# Tuning a nanobody against a CENP-V/GFA domain protein

## The target and its site

The target is a CENP-V/GFA domain-containing protein from Alphaproteobacteria; proteins of this family typically bind zinc through conserved cysteines. The sequence may be one domain of the full protein.

Target sequence: MSEDKKIKAGSCLCGAVKFEVAGPLREIIMCHCTMCQKSSGHHFAATAANTTDLHVSDSGSLKWFKSSEYAERGFCSSCGSSLFWRMHGRDTTSILMGSFDEDIKLPVSSHVFMGERKSYYTPDASIIGHDTYPKGS

The site combines several kinds of chemistry. Strands supply greasy and aromatic residues such as Ile29, Phe44 and Trp85, along with the polar Ser67, Ser68 and Ser94. Cys31, Cys33 and Cys36 lie close together in the sequence. Arg26, Arg73 and Arg90 bring positive charge, Glu69, Asp91 and Glu116 bring negative charge, and Phe113 and Tyr133 add aromatic surface in the loops.

The binder is a nanobody, a single antibody domain that usually meets its target through three loops, CDR1 to CDR3.

Starting nanobody sequence: EVQLQESGGGLVQAGGSLRLSCAASGRSISDYSMGWFRQAPGKEREFVAEILASDGRTYYADSVKGRFTISRDNAKNTVYLQMNSLKPEDTAVYYCAAIPEYPGEKYYWGQGTQVTVSS

Modelled complex:
């Protein structure tokens, strides 16, 4: 069985928001922008899935905060856990890596917004970092 | 940093076609996912179509799937929206955008071009 067909499960800290995802996951991106810092308390590690592959169950605890004009961040209103990021109009949803129940074996592809990084930590130097974001060739 | 200018709008009868163009300057569009949004009077700006920088994958709003096609020509630094089988509900100002890939990015917008579809 390919890893893309295996169901991968996760939740917020208190368990009020649970999710399952099947299908391909994007390689992990580490985002160091100010919004990601404030929303997570450090910086933000996320994969992404097709939204139709992501199945969320909750009893009203999942809330979405409009963090920019066309993007919003999903969090648990019961415990405060940050779980998701999505942009309006796209059919993908980013999932914070810390919310998965198991160790998901995905590589980290890059660090973005390194120019907004705070000095108290040093990212892994073996992974490419961008002051803002990757540019096309 | 990137500047966008739309053209190709106008008046067209229902069932007709139009092709919108978005010329970019300041930066290469190959650096950005590019898209089209539209805004009808009294309504919020809504997503229409997107073409990704990374692999050229396209996304469409359900209301335009099968009728509209987004494309890009990196050599001309231009994005296109081919609009077929137009309906009166497609009437709007259409905006070209350089679309964020990552949470820290912002949108860059054109000034818009009016499309009016008569019944």
């Amino acid at each position: 069985m390919s890893e893309d067909k295996k169901i991968k499960a996760g939740s917020c800290l208190c368990g009020a928001v649970k999710f399952e995802v099947a299908g391909p996951l994007r390689e992990i991106i580490m985002c160091h922008c100010t919004m990601c810092q404030k929303s997570s308390g450090h910086h933000f590690a996320a994969t992404a899935a097709n939204t139709t592959d992501l199945h969320v169950s909750d009893s009203g605890s999942l809330k979405w905060f409009k963090s920019s004009e066309y993007a919003e961040r999903g969090f648990c209103s019961s415990c405060g856990s940050s779980l998701f990021w999505r942009m309006h109009g796209r059919d993908t949803t980013s999932i914070l890596m810390g919310s998965f129940d198991e160790d998901i074996k995905l590589p980290v592809s890059s660090h973005v917004f390194m120019g907004e990084r705070k000095s108290y930590y040093t990212p892994d130097a073996s992974i490419i970092g961008h002051d803002t974001y990757p540019k096309g060739s | 940093e990137v500047q966008l200018q739309e053209s190709g709008g106008g008046l067209v009868q229902a069932g007709g076609s139009l092709r919108l163009s978005c010329a970019a300057s300041g930066r290469s569009i190959s650096d950005y996912s590019m898209g089209w949004f539209r805004q009808a009077p009294g309504k919020e700006r809504e997503f229409v179509a997107e073409i990704l920088a990374s692999d050229g994958r396209t996304y469409y709003a359900d209301s335009v799937k099968g009728r509209f096609t987004i494309s890009r020509d990196n050599a001309k630094n231009t994005v296109y929206l081919q609009m077929n089988s137009l309906k009166p509900e497609d009437t709007a100002v259409y905006y070209c955008a350089a679309i964020p890939e990552y949470p820290g990015e912002k949108y860059y917008w054109g000034q818009g071009t009016q499309v009016t579809v008569s019944s």

Residues are numbered sequentially along each chain, not by an antibody scheme. Every structure and outcome here is a prediction model's view of the interface, not a laboratory result. For the starting design, the model gave no placement on the target that could be trusted.

## First changes across the three loops

The first variant carried Pro103Arg, in the middle of the binder's CDR3. It was predicted to bind more weakly than the starting design, which stayed the running best. The mutation replaced a compact, rigid residue with a long, positively charged one. Neither design had a reliable pose, so the contacts could not explain the drop.

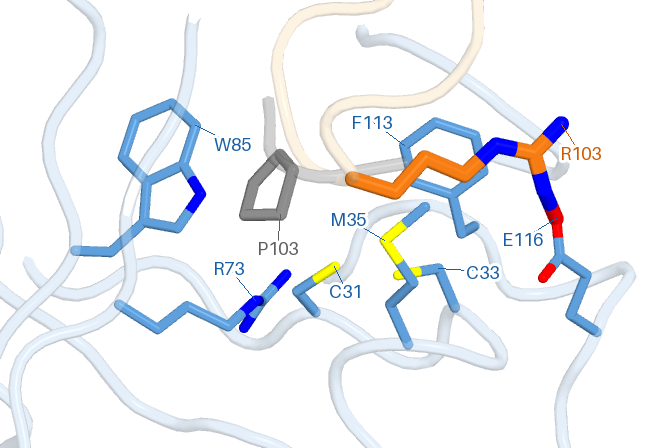
Pro103Arg near target residues Cys31, Arg73, Trp85 and Phe113, with the old side chain in gray, the new one in orange and the target's residues in blue. Only one of the repeated predictions is pictured each time, with dashes for its possible hydrogen bonds; only those that persist from model to model count as bonds in the text.

The next variant paired Leu52Asp in CDR2 with Pro103Asp in CDR3. It came out behind in the prediction, and the starting design was kept. Both mutations introduced negative charge, one in place of a greasy side chain. With no dependable pose before or after, the effect could not be divided between them.

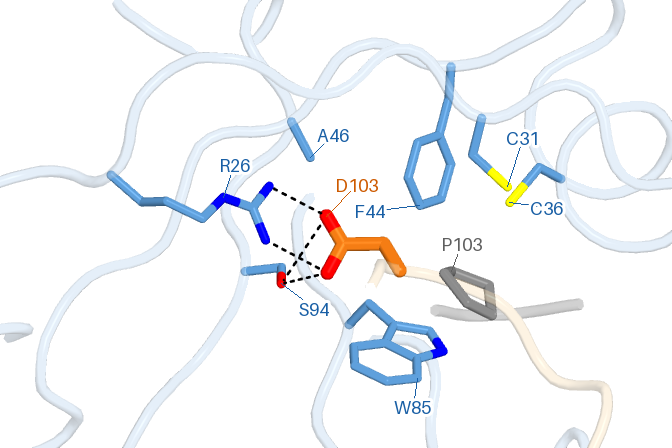
Pro103Asp near target residues Arg26, Cys31, Phe44, Trp85 and Ser94.

Ser33Glu in CDR1 was then combined with Tyr59Ile in CDR2. The pair was expected to hurt binding, so neither mutation was carried forward. The first swapped a small polar residue for a charged one; the second gave up an aromatic ring and its hydroxyl. Again, no trustworthy contacts showed which change mattered.

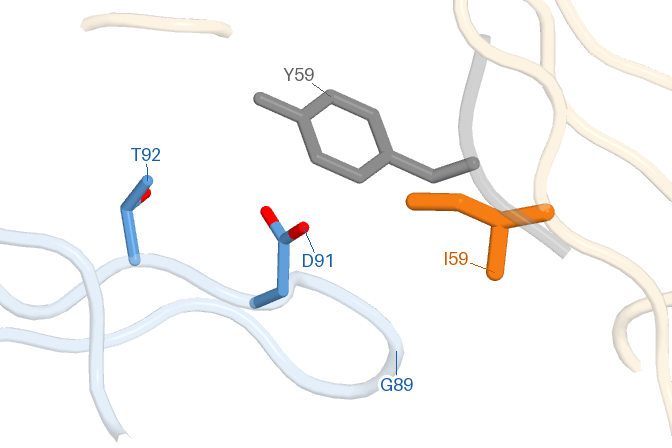
Tyr59Ile near target residues Gly89, Asp91 and Thr92.

Tyr102Arg, next to position 103 in CDR3, was tried alone. It was predicted to be harmful, and Tyr102 stayed. An aromatic side chain had become a flexible, charged one, but the model still offered no firm pose from which to read a cause.

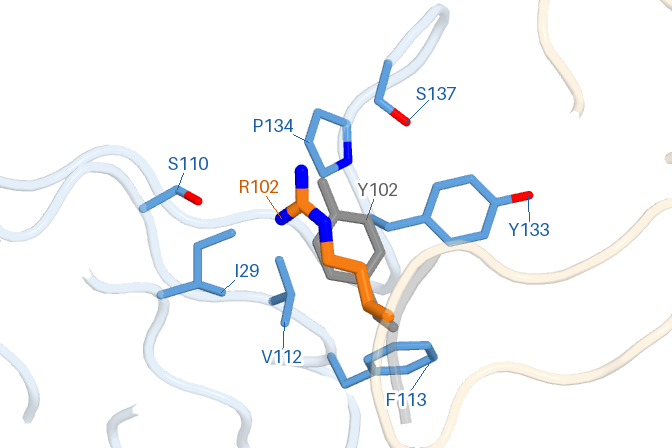
Tyr102Arg near target residues Ile29, Val112, Phe113, Tyr133 and Pro134.

Another CDR3 variant joined Glu101Trp and Glu105Phe. Its predicted binding was weaker than that of the running best, and both glutamates were retained. Two negative charges had been exchanged for two bulky aromatic rings. The contacts remained unresolved, leaving the separate effects unknown.

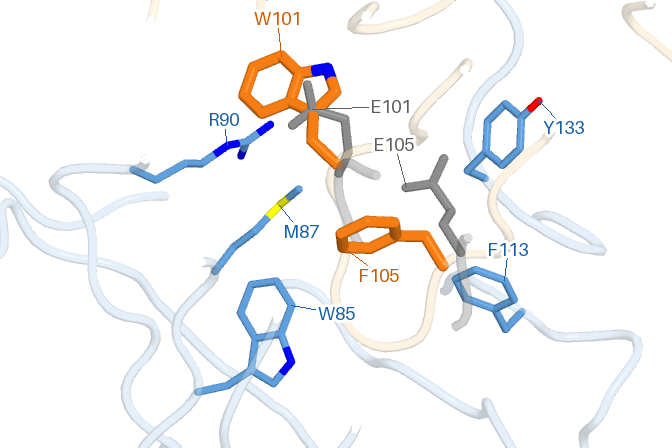
Glu101Trp and Glu105Phe near target residues Trp85, Met87, Arg90, Phe113 and Tyr133.

## The middle of CDR3

Pro103Tyr returned to the center of the loop. This variant was predicted to bind more tightly than the starting design and became the running best. A confident pose now appeared, in which the binder's Tyr103 lay against the target's Ile29, Cys31, Cys36, Phe44, Ala46, Trp85 and Ser94. Its side chain hydrogen-bonded to Arg26 and Ser94, and its backbone to Arg73. A likely reason is that tyrosine offers both a large ring for the greasy surface and a hydroxyl for polar neighbors.

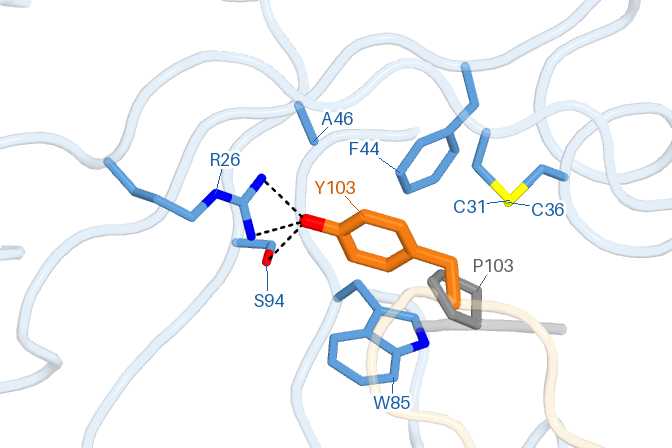
Pro103Tyr near target residues Arg26, Cys31, Phe44, Trp85 and Ser94.

With Tyr103 in place, a variant combined Arg57Lys in CDR2 with Tyr102Ile in CDR3. It was predicted to bind more weakly, so the running best was unchanged. Position 57 had no lasting contact with the target in either design. Tyr102 had rested against the target's Ile29, Val112 and Pro134, whereas Ile102 kept only Ile29. That smaller contact may have contributed, but the pair did not isolate it.

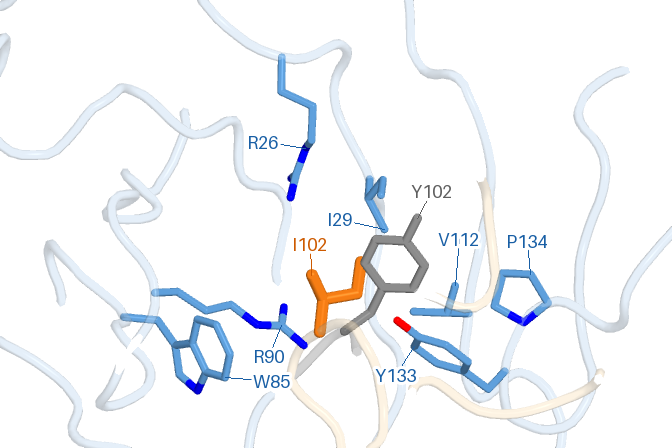
Tyr102Ile near target residues Ile29, Val112, Tyr133 and Pro134.

Tyr102Ile was next paired with Lys106Arg, farther along CDR3. The predicted loss was large, and neither mutation was kept. Lys106 had made only slight contact with the target's Tyr133, while Tyr102 had the three neighbors already described. The confident pose disappeared, so no new contacts could be assigned to either residue.

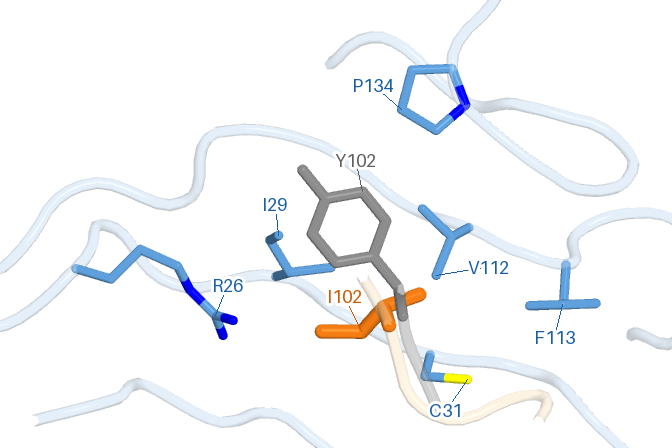
Tyr102Ile near target residues Ile29, Val112, Phe113 and Pro134.

Tyr102Ile was also made by itself. On its own it was predicted to be strongly harmful, and the reliable pose was lost again. This variant isolated the mutation: isoleucine is greasy, but it has no aromatic ring, which may be what this spot needs. The contacts did not explain why the predicted loss was smaller when Arg57Lys was also present.

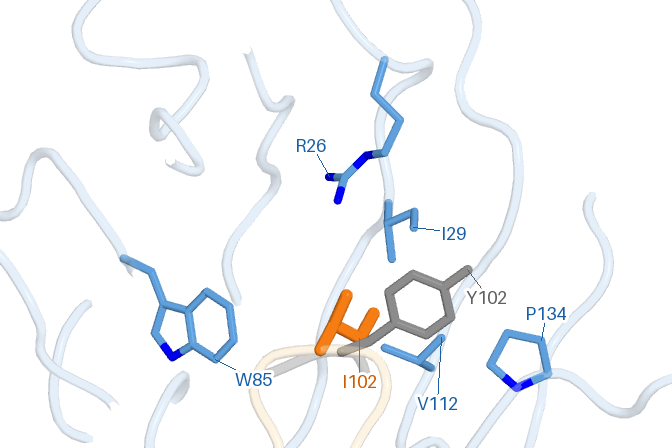
Tyr102Ile near target residues Ile29, Trp85, Val112 and Pro134.

Tyr102Gln, a polar replacement at the same position, came out far behind the running best in the prediction. It too left no dependable pose, and Tyr102 remained. Glutamine can form hydrogen bonds but has no ring to set against Ile29, Val112 and Pro134, a plausible reason for the loss.

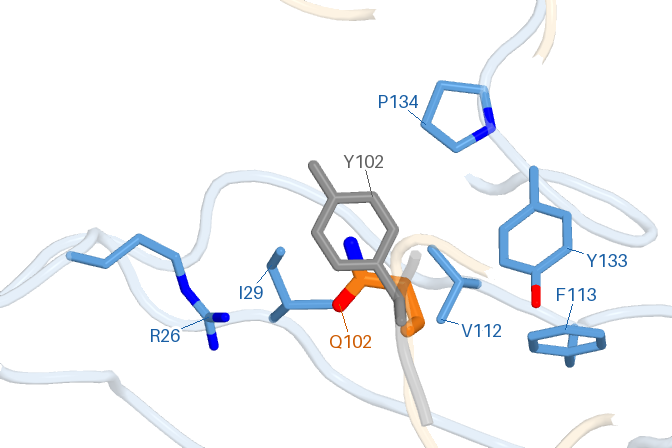
Tyr102Gln near target residues Ile29, Val112, Tyr133 and Pro134.

## The flanks of CDR3

Pro100Asp and Lys106Arg changed both sides of the loop together. The variant was predicted to bind more tightly, and both mutations entered the running best. Pro100 had touched the target's Tyr133 and made a backbone hydrogen bond to Arg90; Asp100 lost that bond but lay against both Phe113 and Tyr133. Arg106 gained contact with Phe113 and a salt bridge with Glu116, a sensible match of opposite charges. Elsewhere, the side chain of the binder's Tyr107 gained a hydrogen bond to the backbone of Tyr70. The separate contributions of the two mutations remained unknown.

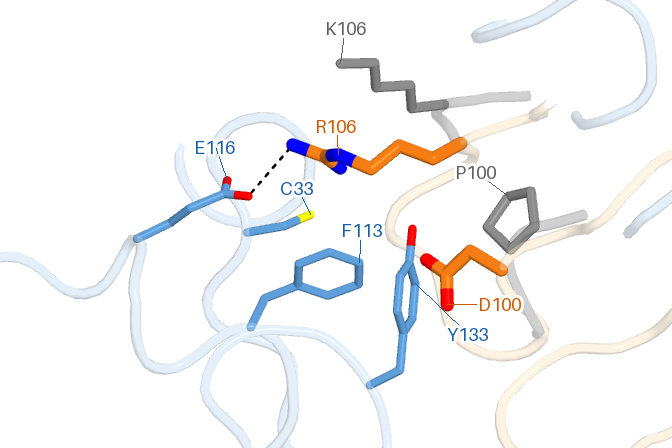
Pro100Asp and Lys106Arg near target residues Cys33, Phe113, Glu116 and Tyr133.

Glu105Met and Tyr107Glu came next, also in CDR3. Together they were predicted to weaken binding greatly, and the running best stood. Glu105 had formed a salt bridge with the target's Arg73, hydrogen bonds with Ser67, Ser68 and Trp85, and contacts with Met35 and Ala71. Met105 instead met Tyr70, Ala71 and Met87. Tyr107 had touched Ser68, Tyr70 and Met87; Glu107 kept hydrogen bonds to Ser68 and the backbone of Tyr70 and added one to the backbone of Glu69, but lost Met87. Uncharged methionine cannot replace the salt bridge, which may explain part of the loss, though the pair leaves the shares unsettled.

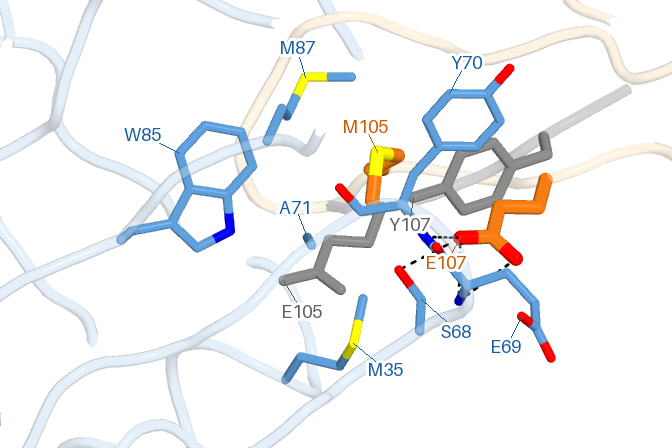
Glu105Met and Tyr107Glu near target residues Ser68, Glu69, Tyr70, Trp85 and Met87.

## CDR2 and CDR3 together

Ala53Ser in CDR2 was combined with Gly104Ser in CDR3. The pair was expected to help, and both mutations were carried forward. Position 53 had no steady target contact before or after. Gly104 had only grazed the target's Cys31, Cys33, Met35 and Phe113, while Ser104 settled against Cys33 and Phe113. The small added side chain may have helped there, but Ala53Ser was not tested separately.

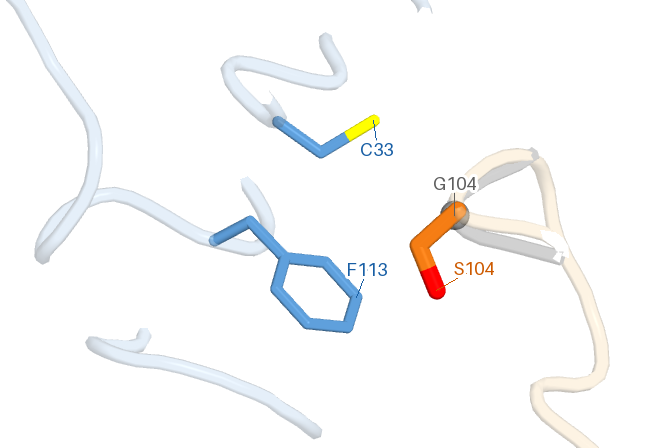
Gly104Ser near target residues Cys33 and Phe113.

Leu52Arg in CDR2 then accompanied Tyr103Leu in CDR3. The variant was predicted to bind much more weakly, and neither mutation was kept. Leu52 had lightly touched the target's Arg90, while Tyr103 had its broad set of greasy and polar contacts. Leucine could not supply tyrosine's ring or hydroxyl, a probable factor, but the confident pose vanished and the pair could not be separated.

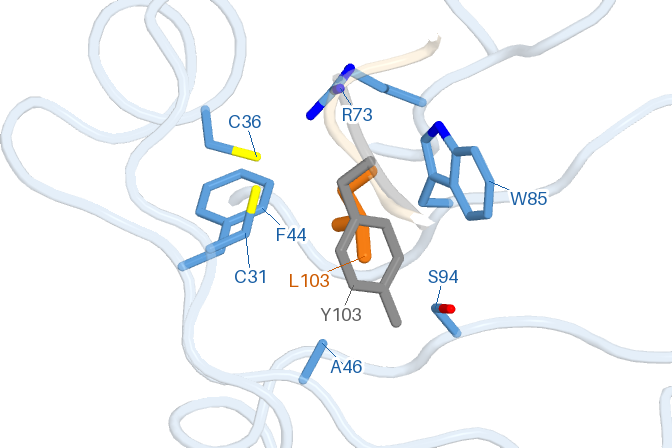
Tyr103Leu near target residues Cys31, Phe44, Arg73, Trp85 and Ser94.

Tyr103His tested that position alone. It was predicted to be strongly harmful, so Tyr103 stayed. His103 still lay against the target's Cys31, Cys36, Phe44 and Trp85, and kept the side-chain hydrogen bond to Ser94 and the backbone one to Arg73. It lost the bond to Arg26 and contact with Ile29 and Ala46. Histidine is aromatic but smaller, so it may cover too little of this surface. Nearby, Arg106 also lost its contact with Phe113.

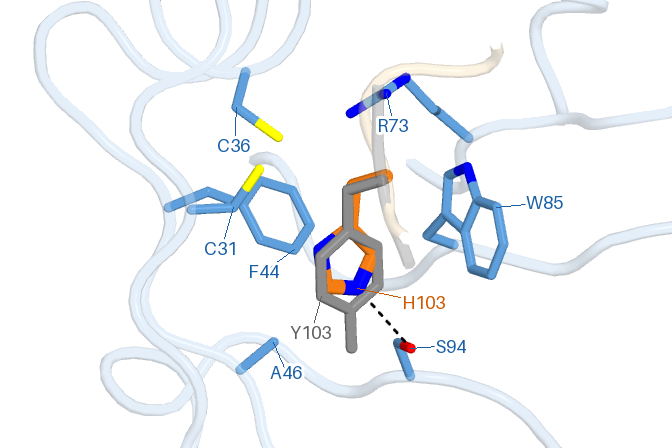
Tyr103His near target residues Cys31, Phe44, Ala46, Trp85 and Ser94.

Tyr59Asn in CDR2 was joined by Tyr107Ser in CDR3. This pair fell far behind in the prediction, and both tyrosines were retained. Tyr59 had touched the target's Arg90 and Asp91 and hydrogen-bonded to Asp91; Asn59 shifted to Gly89, bonding to its backbone. Ser107 kept only contact with Tyr70, losing the hydrogen bonds and the contacts with Ser68 and Met87. Glu101 gained a salt bridge with Arg90, yet the overall prediction was still much worse. Losing two large aromatic side chains is a reasonable explanation, without assigning either one the larger share.

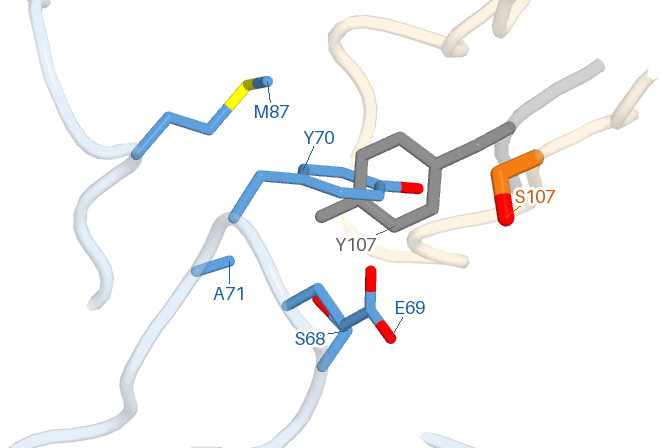
Tyr107Ser near target residues Ser68, Tyr70, Ala71 and Met87.

Arg57Asn in CDR2 was paired with Ser104Ile in CDR3. The variant was predicted to bind far more weakly, and the running best was left as it stood. Arg57 had made slight contact with the target's Asn50, Asp91 and Thr92, and Ser104 had rested against Cys33 and Phe113. Isoleucine's greater bulk may not have suited position 104, but the pose was lost and Arg57Asn could also have contributed.

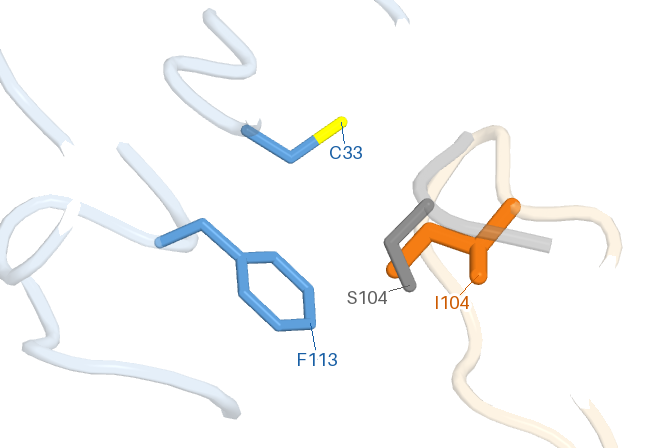
Ser104Ile laid onto the earlier design's pose, near target residues Cys33 and Phe113.

The overall best therefore carried Ala53Ser, Pro100Asp, Pro103Tyr, Gly104Ser and Lys106Arg. Its predicted improvement over the start was large, although confidence in the modeled interface was only moderate.

Final nanobody sequence: EVQLQESGGGLVQAGGSLRLSCAASGRSISDYSMGWFRQAPGKEREFVAEILSSDGRTYYADSVKGRFTISRDNAKNTVYLQMNSLKPEDTAVYYCAAIDEYYSERYYWGQGTQVTVSS

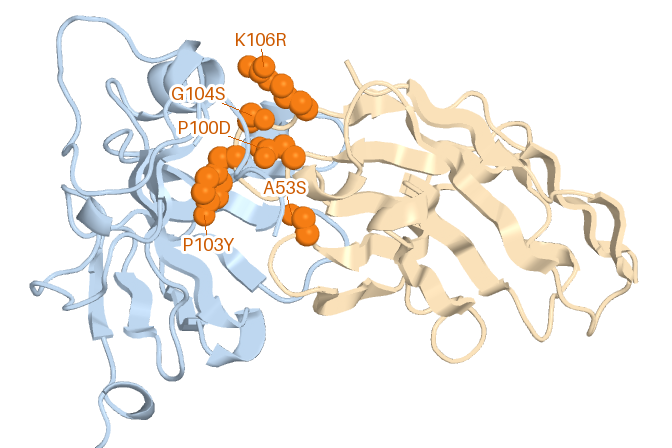
The whole final complex, with the target in pale blue, the binder in pale orange and the side chains that differ from the start as orange spheres.

## What this target wants from a binder

The predictions favor a binder that leads with CDR3. Position 103 has the clearest preference: tyrosine, with a large ring for the surface around Cys31, Phe44 and Trp85 and a hydroxyl for Arg26 and Ser94. Histidine alone fell well short, and arginine, aspartate and leucine appeared only in weaker variants. Position 102 also favors tyrosine; isoleucine, glutamine and arginine each lost ground when tested alone.

Around that center, the predictions favor a negative side chain at position 105, facing Arg73 and the nearby serines, and tyrosines at 107 and 59. Replacements at these three positions were tested only in pairs, so their individual importance is less certain. Aspartate at 100 and arginine at 106 were favorable together, with Arg106 suited to Glu116. Serine at 104 looks suitable and bulky isoleucine doubtful, though both were tested alongside another change.

The main things to avoid are giving up the aromatic rings at 102 and 103, and removing the negative charge at 105 without another partner for Arg73. A single new salt bridge, such as the one Glu101 gained with Arg90, did not make up for wider losses in the predictions.